Designing a minibinder against a cupin domain-containing protein

The target is a cupin domain-containing protein, or possibly one domain of it: MTAADRRYVLGPDDGIGGARKFFGAPLRMLATGAETGDESTLFEQRLPHGFATPLHVHHIEDEAFYVLDGELDVVCGDARWEMGRGGFAFLPHSVPHSYRVRSASAVLLQFTQPSGFEEFADEMADVELTEGNLPRIAAAAHRAGYEVLGPAPFDS

The starting binder has 77 residues: SRAEYYEVAGQIRKIIGDPANYKEIIKLHAELLDLYDAVKKEIGDENAPAFQAVDKVLKEIEEDIVKVMRALGIHAN

Modelled complex:
């Protein structure tokens, strides 16, 4: 396979591997390890008001995102920010982080380095975010090199 | 094997009473889930009493892990 054979263009509604989900929500995968030679994963995520990750850490993967639409609160280590459309966050591995959607919705272009998020996302595709499922979610996160540390650290 | 499954389940039960063991509990639970899948394939019949016993233990352990996570403030919301 030559370098040119790896090229592609996706339309605005297309994603690698077709329709994908993450915790039941639509996710548009733009590049996986298969496309990037294991160097990165890139995806678009559409999030509702009040969506928040738990406080967690990536032991291996750096995470970054660009805000295409919406307003978020972000924590990384002891630093906190509000950010909105056009903003960019770089969340390095080994530093606990979390974010919450403050606006009615948000659209994020998300990136990890190295790749691997796609496997966790697919494992969690149809898993409901319920208290009863948290042990399985935490075990899957552990396998992916993530660790859940506590609740989303945001006041209402 | 089922023997390995129950050994790991026992290890979790030994330490599950202390939320300070959270990281080890989650590590062991990931191992338990792998063994559960292996036992499920080995038995083949989810209605078999041997599998129902394995399944009951898993559900009980996961209920206890939820209590640990709750004590640490880890919530779904």

The site centers on a helical stretch of the target from Glu131 to Arg143, the strand from Glu147 to Gly150, and neighboring loop residues. The binder faces it with its second and third helices and its tail loop. Every structure and outcome here comes from prediction, with nothing measured in a laboratory. Each round mutates the best design so far, called the template, and is compared with it.

We begin with aspartate in place of Tyr22, in helix 2, and threonine in place of Val66, in helix 3. What happens? Result: predicted affinity falls sharply. Tyr22 only grazes the target's Ala138 and Val148, while Val66 rests on Glu131 and Pro135. Both mutations add polarity near nonpolar surface, which may be costly, but the mutant cannot be placed reliably and neither can be singled out.

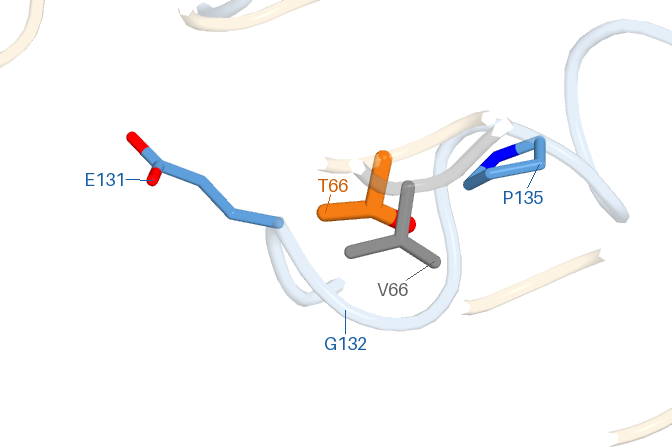
Threonine in place of Val66 near Glu131, Gly132 and Pro135, with the old side chain gray, the new one orange and target residues blue. The close-ups each come from a single predicted structure, whose polar contacts are dashed; the description keeps to bonds found in a majority of the models.

What about phenylalanine in place of Met69, in helix 3? Result: it is predicted to weaken binding. The ring keeps methionine's contacts with the target's Leu134 and Pro135 and adds Ala138, while the binder's His29 gains Arg136. Added contacts do not explain a loss; perhaps a rigid ring fits less comfortably than a flexible chain.

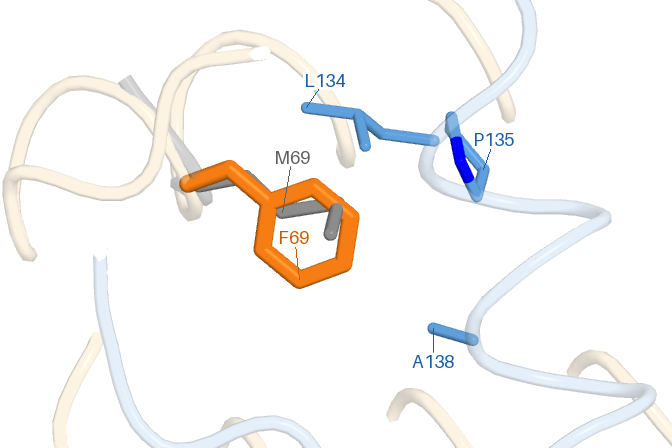
Phenylalanine in place of Met69, beside the target's Leu134, Pro135 and Ala138.

How does the binder take proline in place of Met69, with valine in place of Ala76 in the tail? Result: predicted affinity drops steeply. In the template these positions touch the target's Leu134, Pro135 and Thr130, but the mutant has no dependable pose. Proline tends to break helices, making it a suspect, though valine is not tested alone.

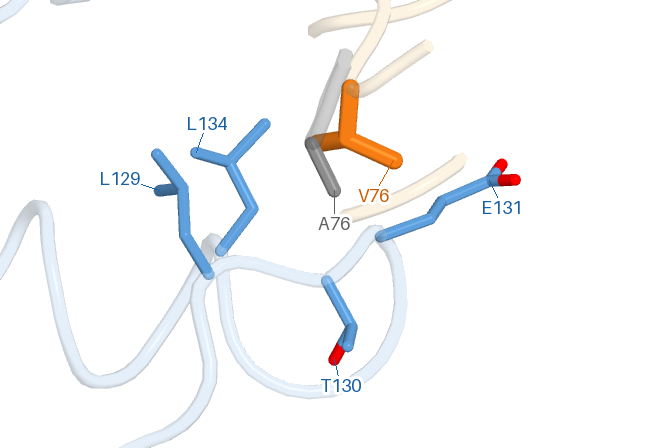
Valine in place of Ala76, near the target's Leu129, Thr130, Glu131 and Leu134.

Does leucine in place of Asp55, in helix 3, matter? Result: predicted binding is about the same. Neither side chain makes steady contact with the target, so the added hydrophobic surface apparently has no partner.

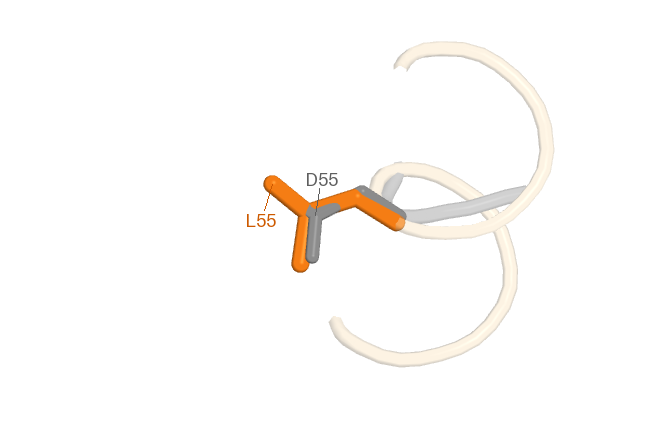
Leucine in place of Asp55, with no target residue close enough to show.

Now take lysine in place of Ala30, in helix 2, and phenylalanine in place of Ile65, in helix 3. What follows? Result: the pair is predicted to weaken binding greatly. Ala30 lies against the target's Ala139, and Ile65 against Pro135. Larger side chains could crowd either spot, and lysine might repel the target's Arg143, but without a trustworthy pose these remain guesses.

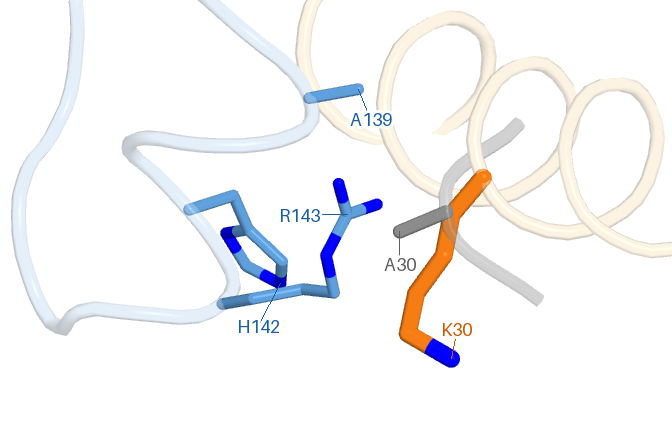
Lysine in place of Ala30, near the target's Ala139, His142 and Arg143.

And serine in place of Ile65? Result: predicted affinity holds roughly steady. Serine still touches the target's Pro135, while contacts shuffle elsewhere: the binder's His29 and Leu33 gain Ala139, Ala30 trades it for His142, and Lys23 and Glu62 lose some packing. Position 65 seems not to need a large hydrophobic group.

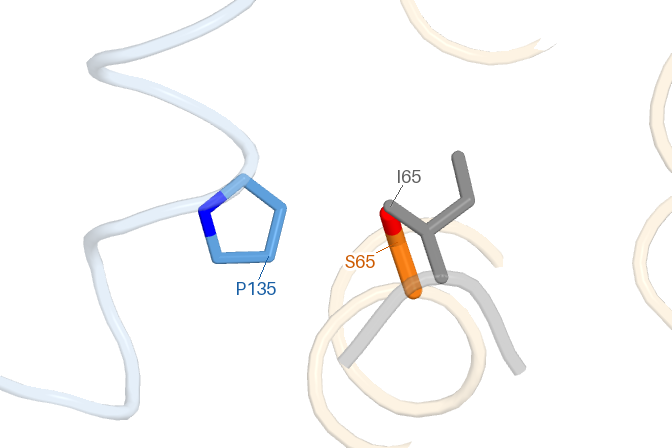
Serine in place of Ile65, beside the target's Pro135.

What comes of phenylalanine in place of both His29, in helix 2, and Ile74, in the tail? Result: the pair is predicted to strengthen binding, and this design becomes the template. His29 touches the target's Pro135, whereas Phe29 also covers Arg136 and Ala139. Ile74 touches Leu149 and Gly150, whereas Phe74 extends to Leu134, Val148 and Pro151. Although the binder's Ile26 loses His142, broader nonpolar packing plausibly explains the gain. The credit belongs to the pair.

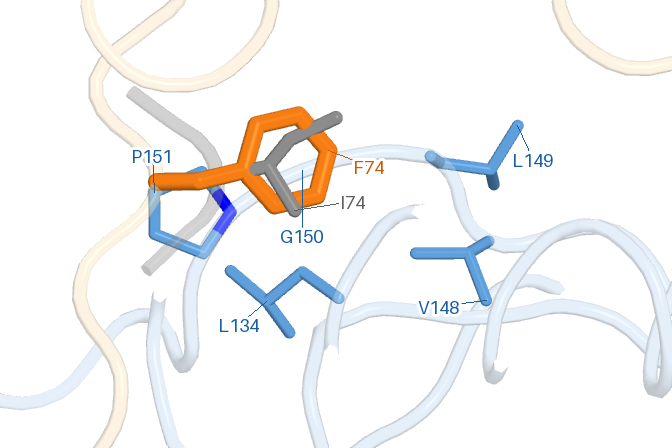
Phenylalanine in place of Ile74, among the target's Leu134, Val148, Leu149, Gly150 and Pro151.

Where does glutamine in place of Ala30, with leucine in place of Phe74, lead? Result: to a large fall in predicted affinity. Glutamine keeps alanine's current contacts with the target's Ala139 and Arg143 and adds His142, but leucine retains only Leu149 from the ring's broad patch. Lost tail packing is a plausible cause, though crowding at position 30 could contribute.

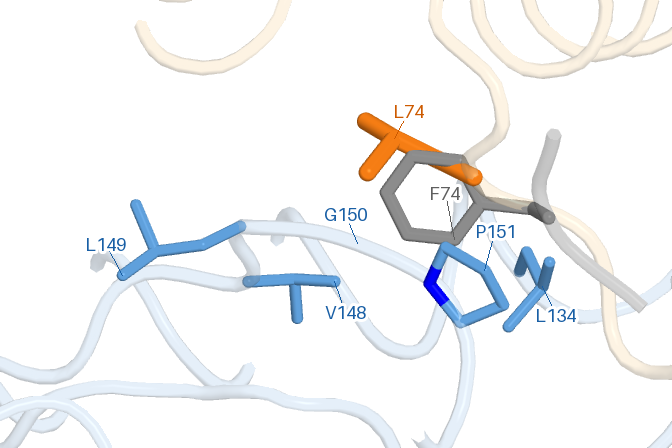
Leucine in place of Phe74, near the target's Leu134 and Val148 through Pro151.

What does glutamate in place of Asp37, in helix 2, do? Result: predicted affinity barely moves. The charge is conserved, and neither length of side chain engages the target steadily.

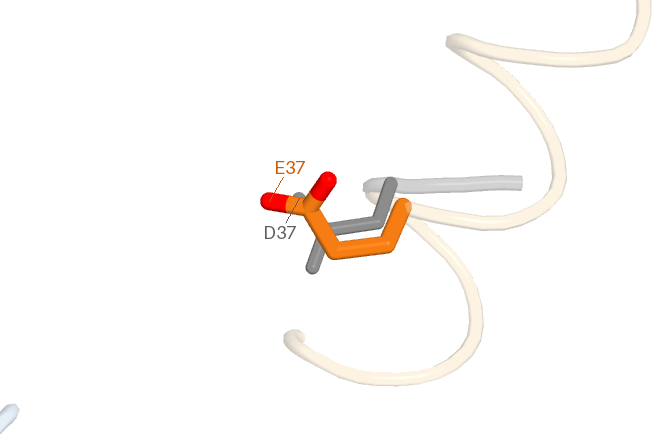
Glutamate in place of Asp37, with no target residue near enough to draw.

How about aspartate in place of Gly17, in a binder loop? Result: there is little change in predicted binding. Neither residue has a lasting target contact. The binder's Ala30 loses its touch on Arg143, apparently at little cost.

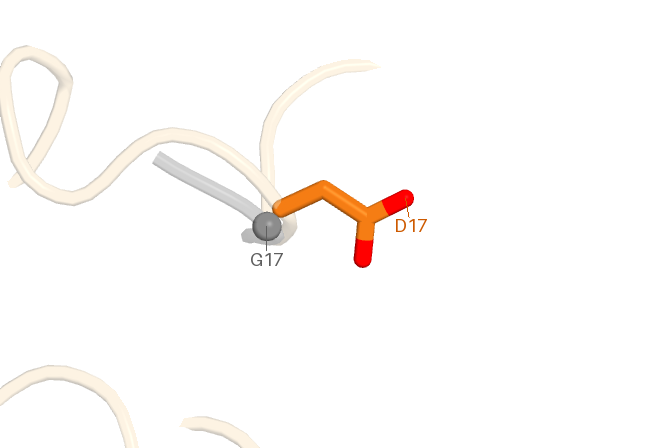
Aspartate in place of Gly17, with no target residue in range.

Consider tyrosine in place of Lys23 and leucine in place of Ile26, both in helix 2. How do they fare? Result: they are predicted to weaken binding severely. Tyrosine still lies against the target's Glu147 but cannot form lysine's salt bridge, an attraction between opposite charges. Leucine keeps isoleucine's contact with Ala138. The missing bridge may matter most, but leucine's different branching could also disturb the fit.

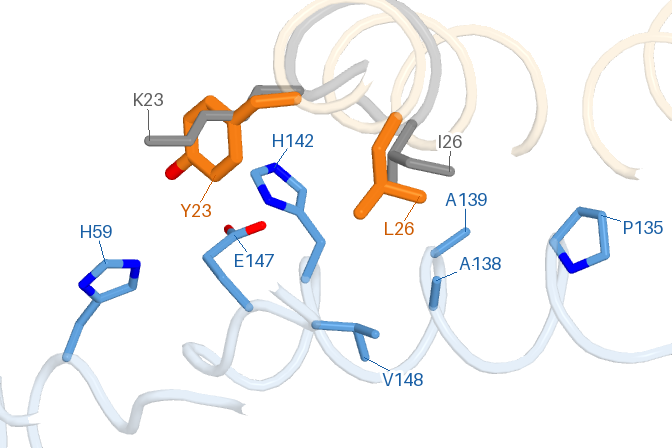
Tyrosine in place of Lys23 and leucine in place of Ile26, near target residues including Ala138, His142 and Glu147.

What if we put lysine in place of Arg70, in helix 3? Result: predicted affinity is essentially unchanged. Lysine preserves the salt bridge to the target's Glu131 and also packs against it, while the binder's Phe74 loses Leu149. Either positive side chain appears to serve.

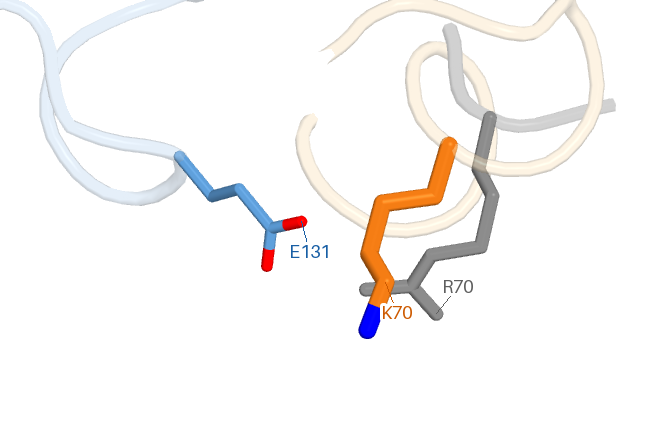
Lysine in place of Arg70, beside the target's Glu131.

What happens with glutamate in place of Met69? Result: predicted binding stays about level. Glutamate keeps the contacts with the target's Leu134 and Pro135. The binder's His75 gains Glu131 and Leu134, while Ala76 loses Thr130 and Tyr22 loses a hydrogen bond that the template makes to the Val148 backbone. Given the earlier phenylalanine and proline, a flexible, helix-friendly chain may matter more here than hydrophobicity.

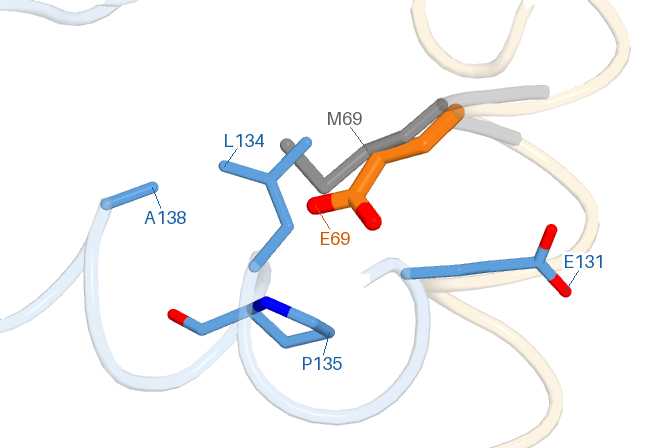
Glutamate in place of Met69, near the target's Glu131, Leu134, Pro135 and Ala138.

Suppose we combine leucine in place of Asp34, in helix 2, with lysine in place of Arg70. What then? Result: no real shift in predicted affinity. Leucine replaces a salt bridge to the target's Arg143 with packing, and lysine again bridges to Glu131. Since lysine alone is neutral, the Asp34 bridge appears replaceable.

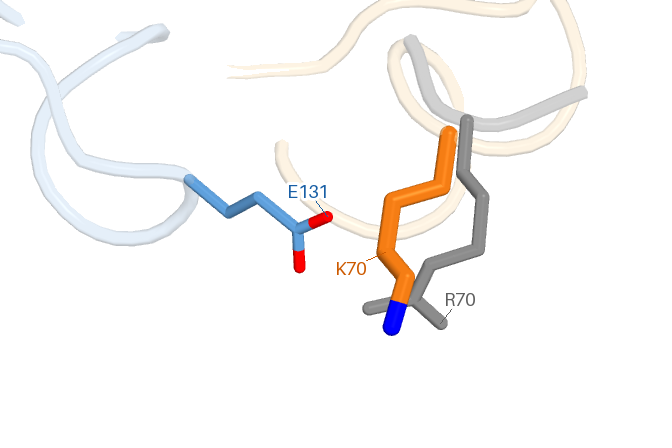
Lysine in place of Arg70, shown with the target's Glu131.

What is the effect of phenylalanine in place of Tyr22? Result: predicted affinity rises, and the mutation joins the template. Removing the hydroxyl trades the hydrogen bond to the target's Val148 backbone for packing against that residue, while the binder's Ala30 and Phe74 lose Arg143 and Leu149, respectively. The hydrogen bond may not repay the cost of taking a hydroxyl out of water. A preference for a nonpolar group would also fit the earlier loss involving aspartate.

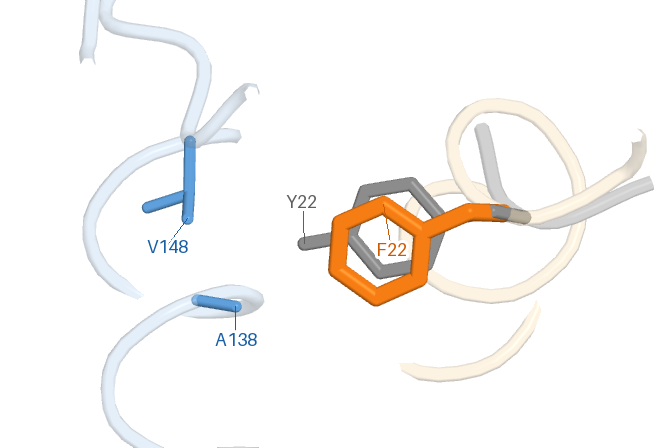
Phenylalanine in place of Tyr22, beside the target's Ala138 and Val148.

How do tyrosine in place of Leu33, in helix 2, and methionine in place of Phe74 work together? Result: predicted affinity falls a long way. Tyrosine keeps leucine's packing on the target's Arg136 and adds a hydrogen bond to it. Methionine holds Gly150 and Pro151 but gives up Leu134 and Val148, and the binder's Ala76 also loses Leu134. Again a loss accompanies removal of the tail's ring, though tyrosine may share the responsibility.

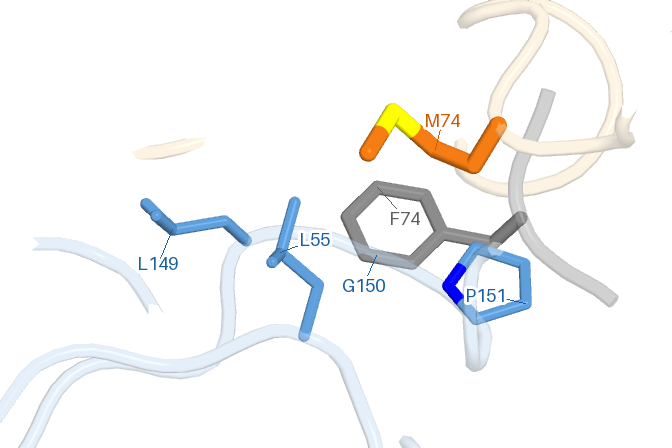
Methionine in place of Phe74 near the target's Leu55, Leu149, Gly150 and Pro151, with the old binder laid onto the new pose.

And alanine in place of Ile26, with phenylalanine in place of Leu33? Result: these mutations are predicted to weaken binding substantially. Alanine loses isoleucine's contact with the target's Ala138. Phenylalanine keeps Arg136 and adds Arg143, while the binder's Glu62 loses Pro135. A gap at position 26, excess bulk at 33, or both could be responsible.

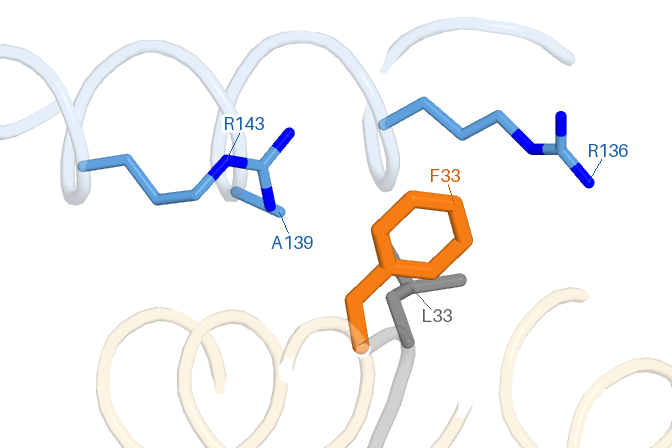
Phenylalanine in place of Leu33, near the target's Arg136, Ala139 and Arg143.

The best design overall has phenylalanine in place of Tyr22, His29 and Ile74. It is predicted to bind far more strongly than the start, with a confidently modelled interface: SRAEYYEVAGQIRKIIGDPANFKEIIKLFAELLDLYDAVKKEIGDENAPAFQAVDKVLKEIEEDIVKVMRALGFHAN

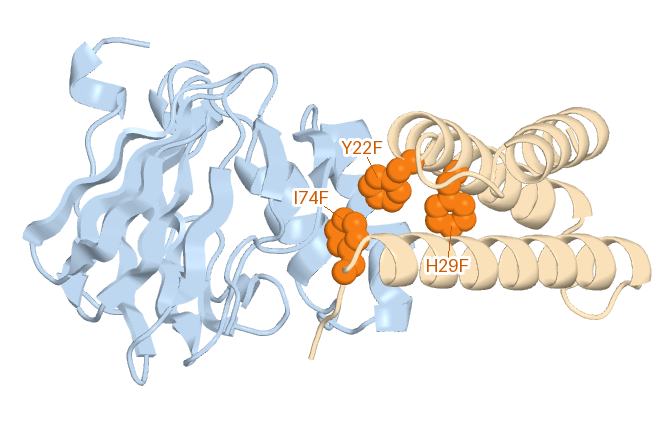
The final complex, with the target pale blue, the binder pale orange and the side chains that differ from the start as orange spheres.

So what does this target want? The predictions favor nonpolar rings at binder position 22 against Val148, at 29 across Pro135, Arg136 and Ala139, and at 74 over Leu134, Val148, Gly150 and Pro151. Only the first is isolated by a single mutation.

Around those rings, the predictions favor keeping Ile26 on the target's Ala138, a small Ala30 on Ala139, Leu33 on Arg136 and Val66 on Pro135, although this evidence comes from paired mutations. Salt bridges complete the modelled interface: the binder's Lys23 to Glu147, arginine or lysine at 70 to Glu131, and the untested Glu62 to Arg136. Position 69 accepts flexible methionine or glutamate, 65 accepts serine, and 34 accepts leucine, while the mutations at 17, 37 and 55 make little difference.

The predictions argue against a ring at 69 and, less directly, against proline there, aspartate at 22, bulk at 30 or 33, losing the charge at 23, or removing the ring at 74. An extra contact or hydrogen bond does not by itself promise higher predicted affinity.